The starting design was a nanobody (VHH) modelled against a DUF2845 domain-containing protein from Catenovulum sediminis. All the structures and binding outcomes here came from computation, and none was measured.

Target sequence: MHLRLTFLFFLCFIPTSFAEGFRCKTGQFIKTGDTVKDVIAKCGKPDDKSFKYVEVVKRDKVKKLKQIIWIYKPGKFQFEQHLTIYNRKVTAIERGARIK

Starting nanobody: QVQLVESGGGLVQPGGSLRLSCAASRSLPLFYEAGWYRQAPGKERESVASHFLLLPAEYADSVKGRFTISRDNAKNTVYLQMNSLKPEDTAVYYCTTEDFLTGEISWGQGTQVTVSS

Residues are numbered sequentially along each chain, not by an antibody scheme. All three binding loops reached the target. In CDR1, Phe31 rested on the target's helical Val36, Lys37 and Ile40, while Glu33 formed a salt bridge with target Lys45. In CDR2, Phe52, Leu53 and Leu55 together covered target Ile40 and the loop of Gly44, Lys45 and Pro46. In CDR3, Glu98 paired with target Lys49, Leu101 met target Val36, and Phe100 and Thr102 made backbone hydrogen bonds to target Trp70 and Lys66, respectively. Each trial edited the baseline, meaning the best design so far.

The first trial was Gly103Leu, at a CDR3 glycine that only grazed target Ile68. The variant was predicted to bind far more avidly than the baseline. The leucine lay against the target's strand residues Lys49, Ser50, Phe51 and Ile68, probably burying a surface that glycine had no side chain to cover. The edit was carried forward.

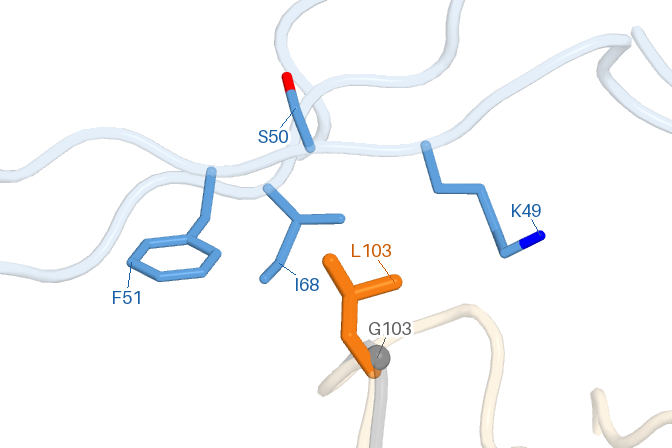
Gly103Leu beside target Lys49, Ser50, Phe51 and Ile68, with the old residue in gray, the new side chain in orange and the target's residues in blue. Each close-up shows one of several predicted models, with close polar atoms joined by dashes; some don't hold up in repeat predictions, and the text doesn't count them.

Phe100Leu/Leu103Gly removed that leucine and replaced the ring that sat against target Lys45, Pro46, Lys49 and Trp70. If tested, the pair would be expected to come out far behind the baseline, which stayed in place. No reliable binding arrangement emerged. Both edits took away nonpolar surface, but their shares of the loss could not be separated.

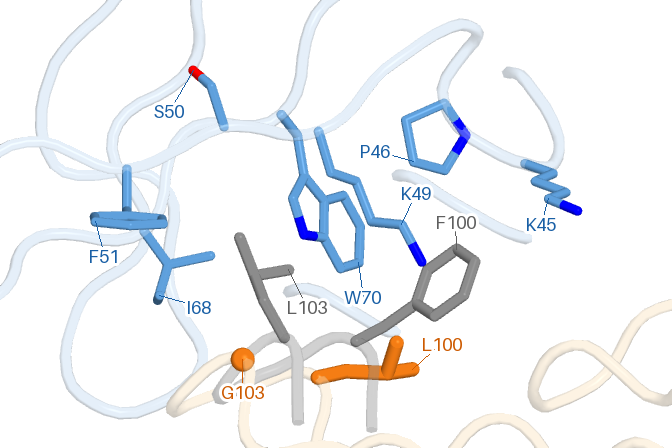
Phe100Leu/Leu103Gly with target residues including Lys45, Lys49, Ile68 and Trp70.

Leu55Asp put a negative charge where CDR2 leaned on target Gly44 and Lys45. It was predicted to leave the nanobody a much poorer binder than the baseline, and was dropped. The variant could not be placed with confidence. Despite the lysine's positive charge, this spot probably suited a nonpolar side chain lying along its hydrocarbon stem, and binder Glu33 already supplied a charged partner.

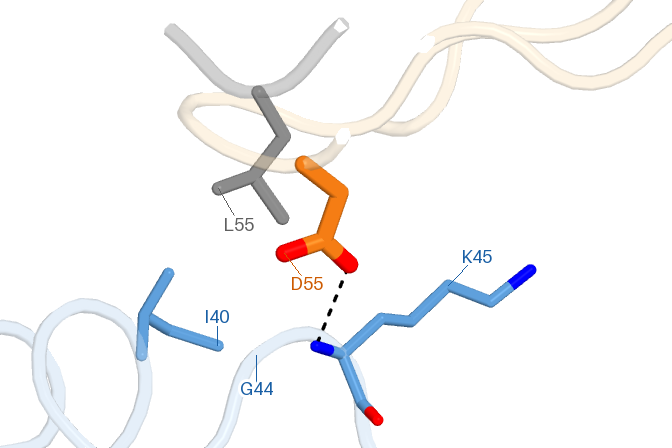
Leu55Asp near target Ile40, Gly44 and Lys45.

Thr102Ile changed the CDR3 residue that made a backbone hydrogen bond to target Lys66. In the prediction, this variant bound far less avidly than the baseline, so threonine stayed. Isoleucine lacked the bond and only brushed target Lys66 and Ile68, while binder Phe31 lost contact with target Ile40. That distant change suggested a shift in how this particular design was seated.

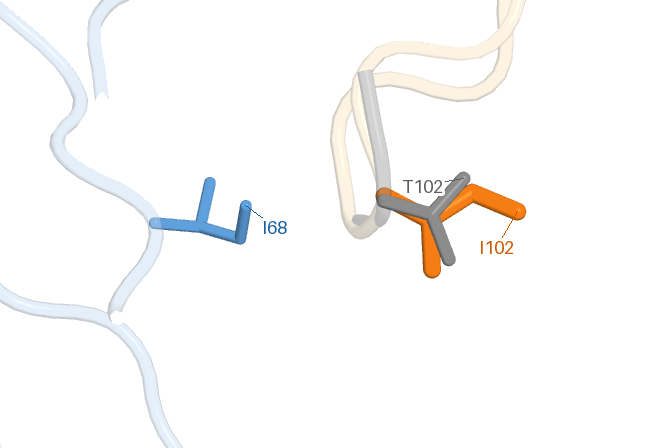
Thr102Ile beside target Ile68.

Leu55Ile moved the branch point of the side chain covering target Gly44 and Lys45. In a test, it would be expected to finish level with the baseline, and it was not adopted. Isoleucine kept both contacts, suggesting that nonpolar character mattered more here than exact shape.

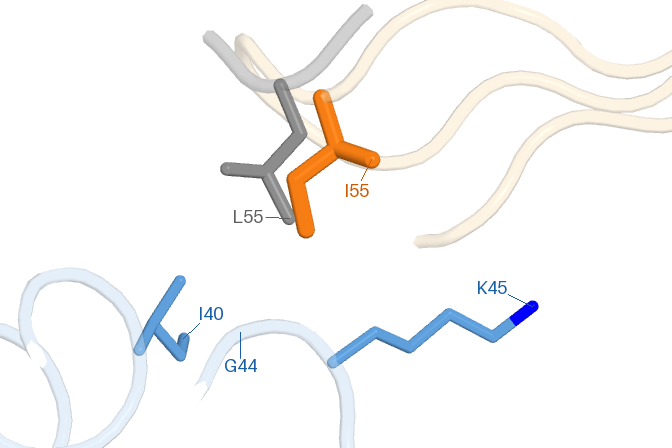
Leu55Ile near target Ile40, Gly44 and Lys45.

Leu53Ser/Pro56Ser altered two CDR2 residues: a leucine resting on target Ile40 and a proline with no lasting target contact. The pair was predicted to leave binding about unchanged, and the baseline stood. Ser53 hardly reached Ile40 and Ser56 stayed clear, but binder Phe52 gained contact with target Pro46, as did binder Leu101 with target Trp70. Those gains may have offset the lost packing.

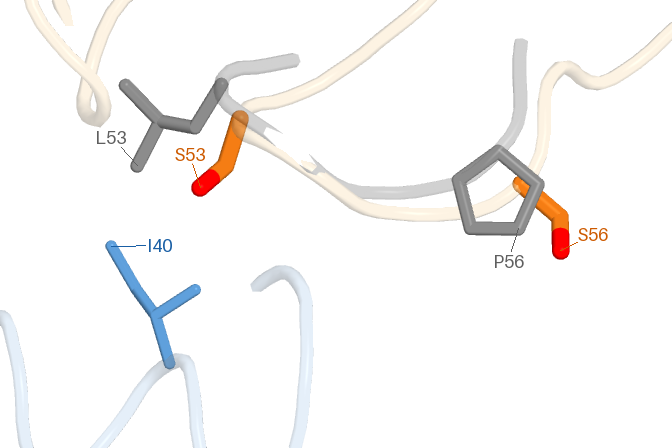
Leu53Ser/Pro56Ser with target Ile40.

Leu30Ile/Leu55Asp changed a CDR1 leucine that skimmed target Arg88, along with the leucine over target Gly44 and Lys45. The variant was modelled as binding far less avidly than the baseline and was set aside. Ile30 had no stable contact and Asp55 only grazed Lys45, although binder Leu101 picked up target Arg88. The aspartate's earlier result on its own made it the likelier cause.

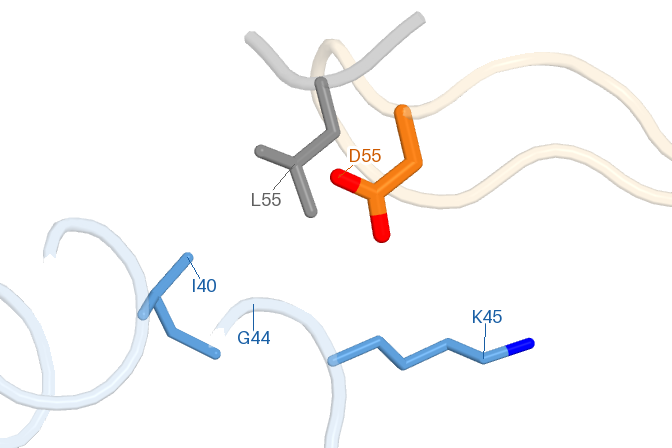
The Leu55Asp edit with target Ile40, Gly44 and Lys45.

Leu101Gln introduced a polar amide where CDR3 met target Val36. If tested, it would be expected to fall far behind the baseline, so leucine was retained. There was no dependable model of the complex. A plausible reason was that glutamine must shed water to sit there, and a valine side chain offers no hydrogen bonds in return.

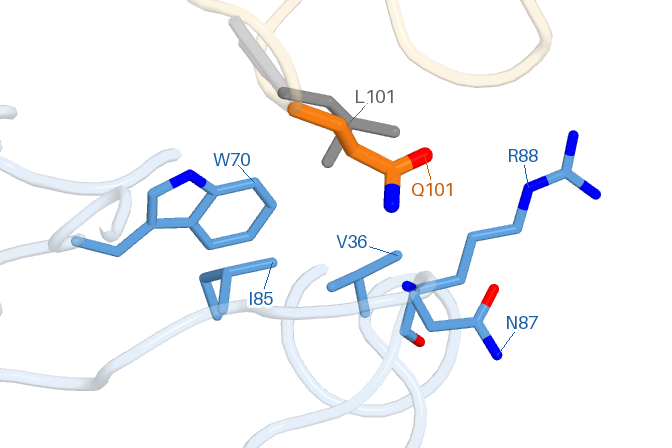
Leu101Gln among target Val36, Trp70, Ile85, Asn87 and Arg88.

Phe31Trp/Leu53Ser enlarged the CDR1 ring, which in this baseline touched target Val36, Ile40 and Arg88, and shortened the CDR2 residue on Ile40. Together the edits were predicted to make a better binder, and both entered the baseline. Trp31 met target Val36, Trp70 and Arg88, while Ser53 scarcely reached Ile40. Binder Leu30 settled onto target Lys37 and Ile40, and binder Phe52 gained target Pro46. The larger ring's reach was an attractive explanation, since Leu53Ser had been part of a neutral pair, but neither edit was tried alone.

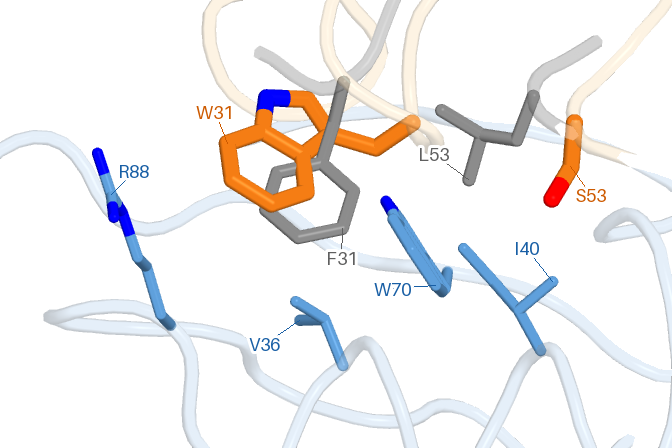
Phe31Trp/Leu53Ser with target Val36, Ile40, Trp70 and Arg88.

Leu30Trp/Leu101Ser replaced one leucine lying on target Lys37 and Ile40 and another lying on target Val36 and Trp70. The variant was predicted to bind far less avidly than the baseline and was discarded. Its position on the target was uncertain. Tryptophan may have crowded the helix, or serine may have uncovered the nonpolar patch, or both.

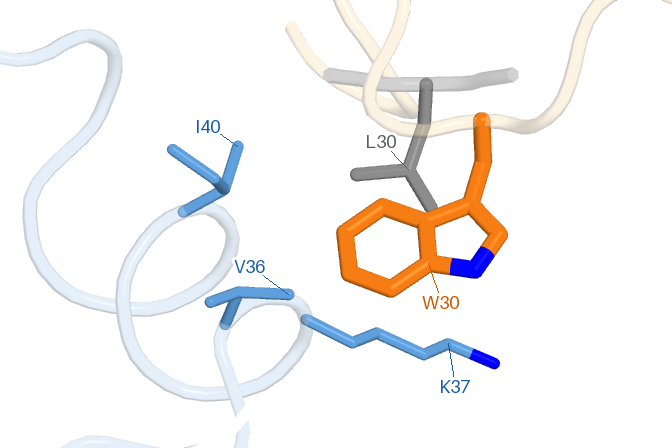
The Leu30Trp edit beside target Val36, Lys37 and Ile40.

Ala57Ser added a hydroxyl to a CDR2 residue with no regular target contact. Put to a test, it would be expected to come out level with the baseline, and it was not kept. Serine also stayed off the target, which probably explained the indifference.

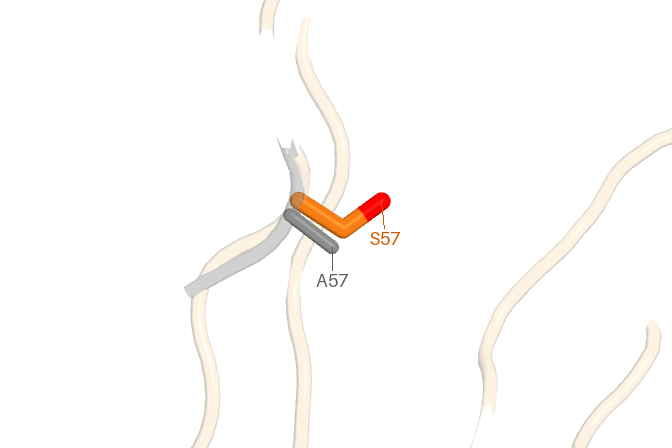
Ala57Ser, with no target residue near enough to be drawn.

Leu103Gly, this time alone, removed the side chain spanning target Lys49, Ser50, Phe51 and Ile68. It was predicted to leave a much poorer binder than the baseline, so leucine remained. Glycine held none of those contacts. This mirrored the first trial and supported the value of covering the target's strands.

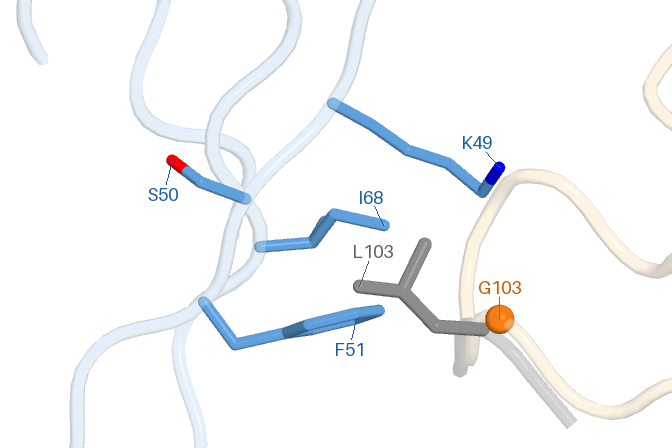
Leu103Gly beside target Lys49, Ser50, Phe51 and Ile68.

Glu98Leu replaced the CDR3 glutamate that lay along target Lys49 and formed a salt bridge with it. The variant was computed to bind far less avidly than the baseline and was dropped. No trustworthy placement was found. Leucine cannot pair with a charge, so losing the salt bridge was a likely cause.

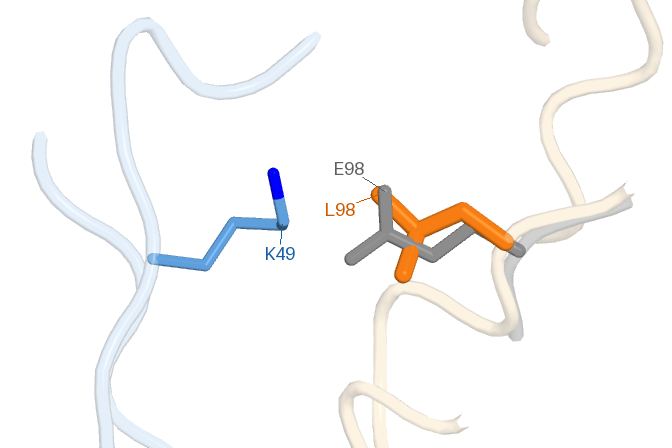
Glu98Leu near target Lys49, with the variant laid onto the earlier design's pose.

Thr102Ile returned on the baseline carrying Trp31 and Ser53, where threonine still had its backbone hydrogen bond to target Lys66. If tested here, the edit would be expected to finish about level with the baseline, which was retained. Isoleucine again lost the bond and only skimmed target Lys66 and Ile68, and binder Leu30 slipped off target Ile40. The edit's cost apparently depended on the surrounding design, though these similar contacts did not explain why.

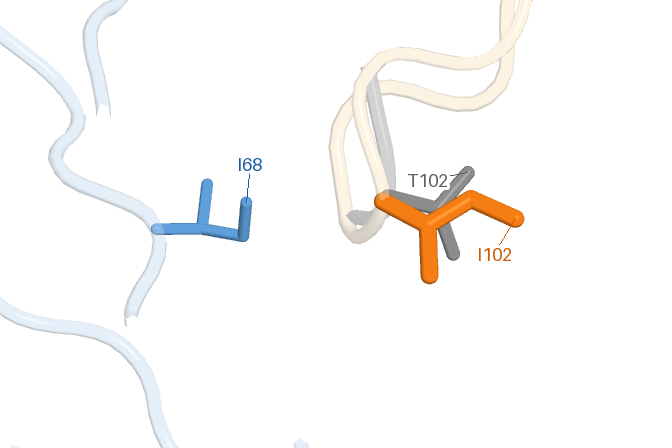
Thr102Ile next to target Ile68.

Phe52Tyr added a hydroxyl to the CDR2 ring nestled against target Ile40, Lys45 and Pro46. It was predicted to make the nanobody a far poorer binder than the baseline, and phenylalanine stayed. Tyrosine touched the same residues, so the contacts gave no explanation. One possibility was that the hydroxyl became buried without a hydrogen-bonding partner.

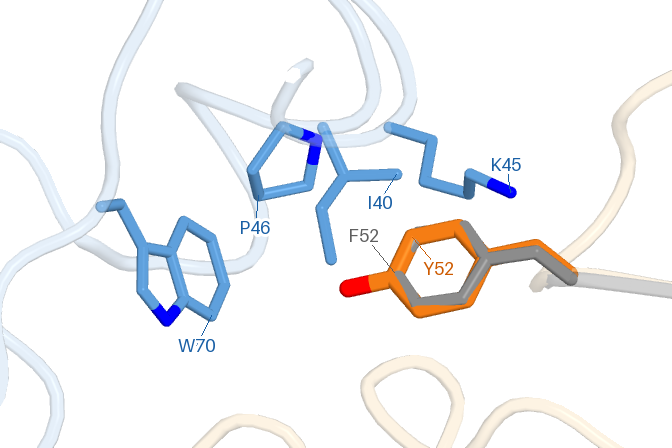
Phe52Tyr among target Ile40, Lys45, Pro46 and Trp70.

Leu30Ile/Ala34Thr/Pro56Ser changed the leucine on target Lys37 and Ile40, plus a CDR1 alanine and a CDR2 proline that made no lasting target contact. The variant was predicted to bind more avidly than the baseline, and all three edits were kept. Ile30 touched the same helix residues, while Thr34 and Ser56 stayed off the target. The contacts did not account for the gain. A subtler fit or altered loop shape was possible, but no single edit could take the credit.

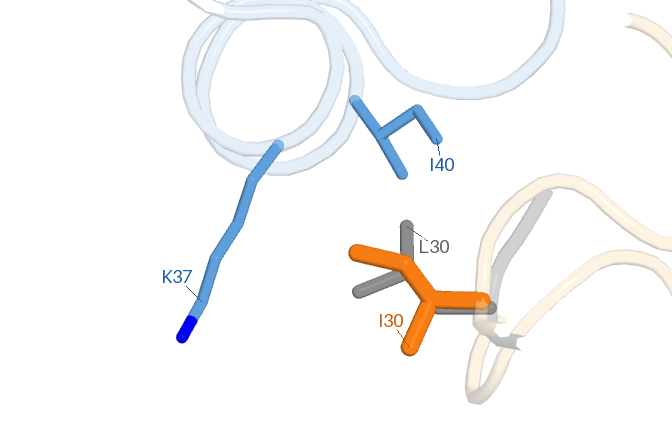
The Leu30Ile edit beside target Lys37 and Ile40.

That variant was the best overall, carrying Leu30Ile/Phe31Trp/Ala34Thr/Leu53Ser/Pro56Ser/Gly103Leu. It was predicted to bind far better than the starting design, with a confidently modelled interface.

Final nanobody: QVQLVESGGGLVQPGGSLRLSCAASRSLPIWYETGWYRQAPGKERESVASHFSLLSAEYADSVKGRFTISRDNAKNTVYLQMNSLKPEDTAVYYCTTEDFLTLEISWGQGTQVTVSS

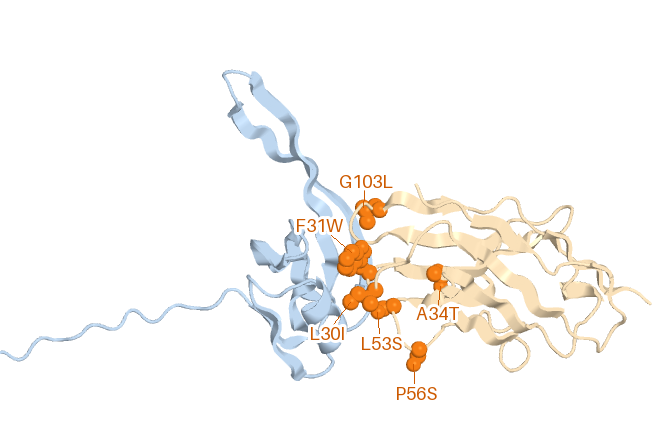
The whole final complex, with the target in pale blue, the binder in pale orange and the side chains that differ from the start as orange spheres.

For this target, the predictions favored broad nonpolar coverage supported by salt bridges. In CDR3, that meant Leu103 across the target's strands, Leu101 on target Val36 and Trp70, and acidic Glu98 at target Lys49. In CDR2, it meant phenylalanine at 52 and leucine or isoleucine at 55, covering the target's Lys45 loop. In CDR1, aliphatic Ile30 and aromatic Trp31 covered the target's helix, though each arrived with other edits. Binder Phe100 and Glu33 also carried contacts, but neither was varied alone.

The predictions argued against glycine at binder position 103, glutamine at 101, leucine at 98, aspartate at 55 and tyrosine at 52, while isoleucine at 102 was neutral at best. They favored treating each approach to a target lysine separately, with an acid where the binder met the charged tip and a nonpolar side chain where it appeared to lie along the stem.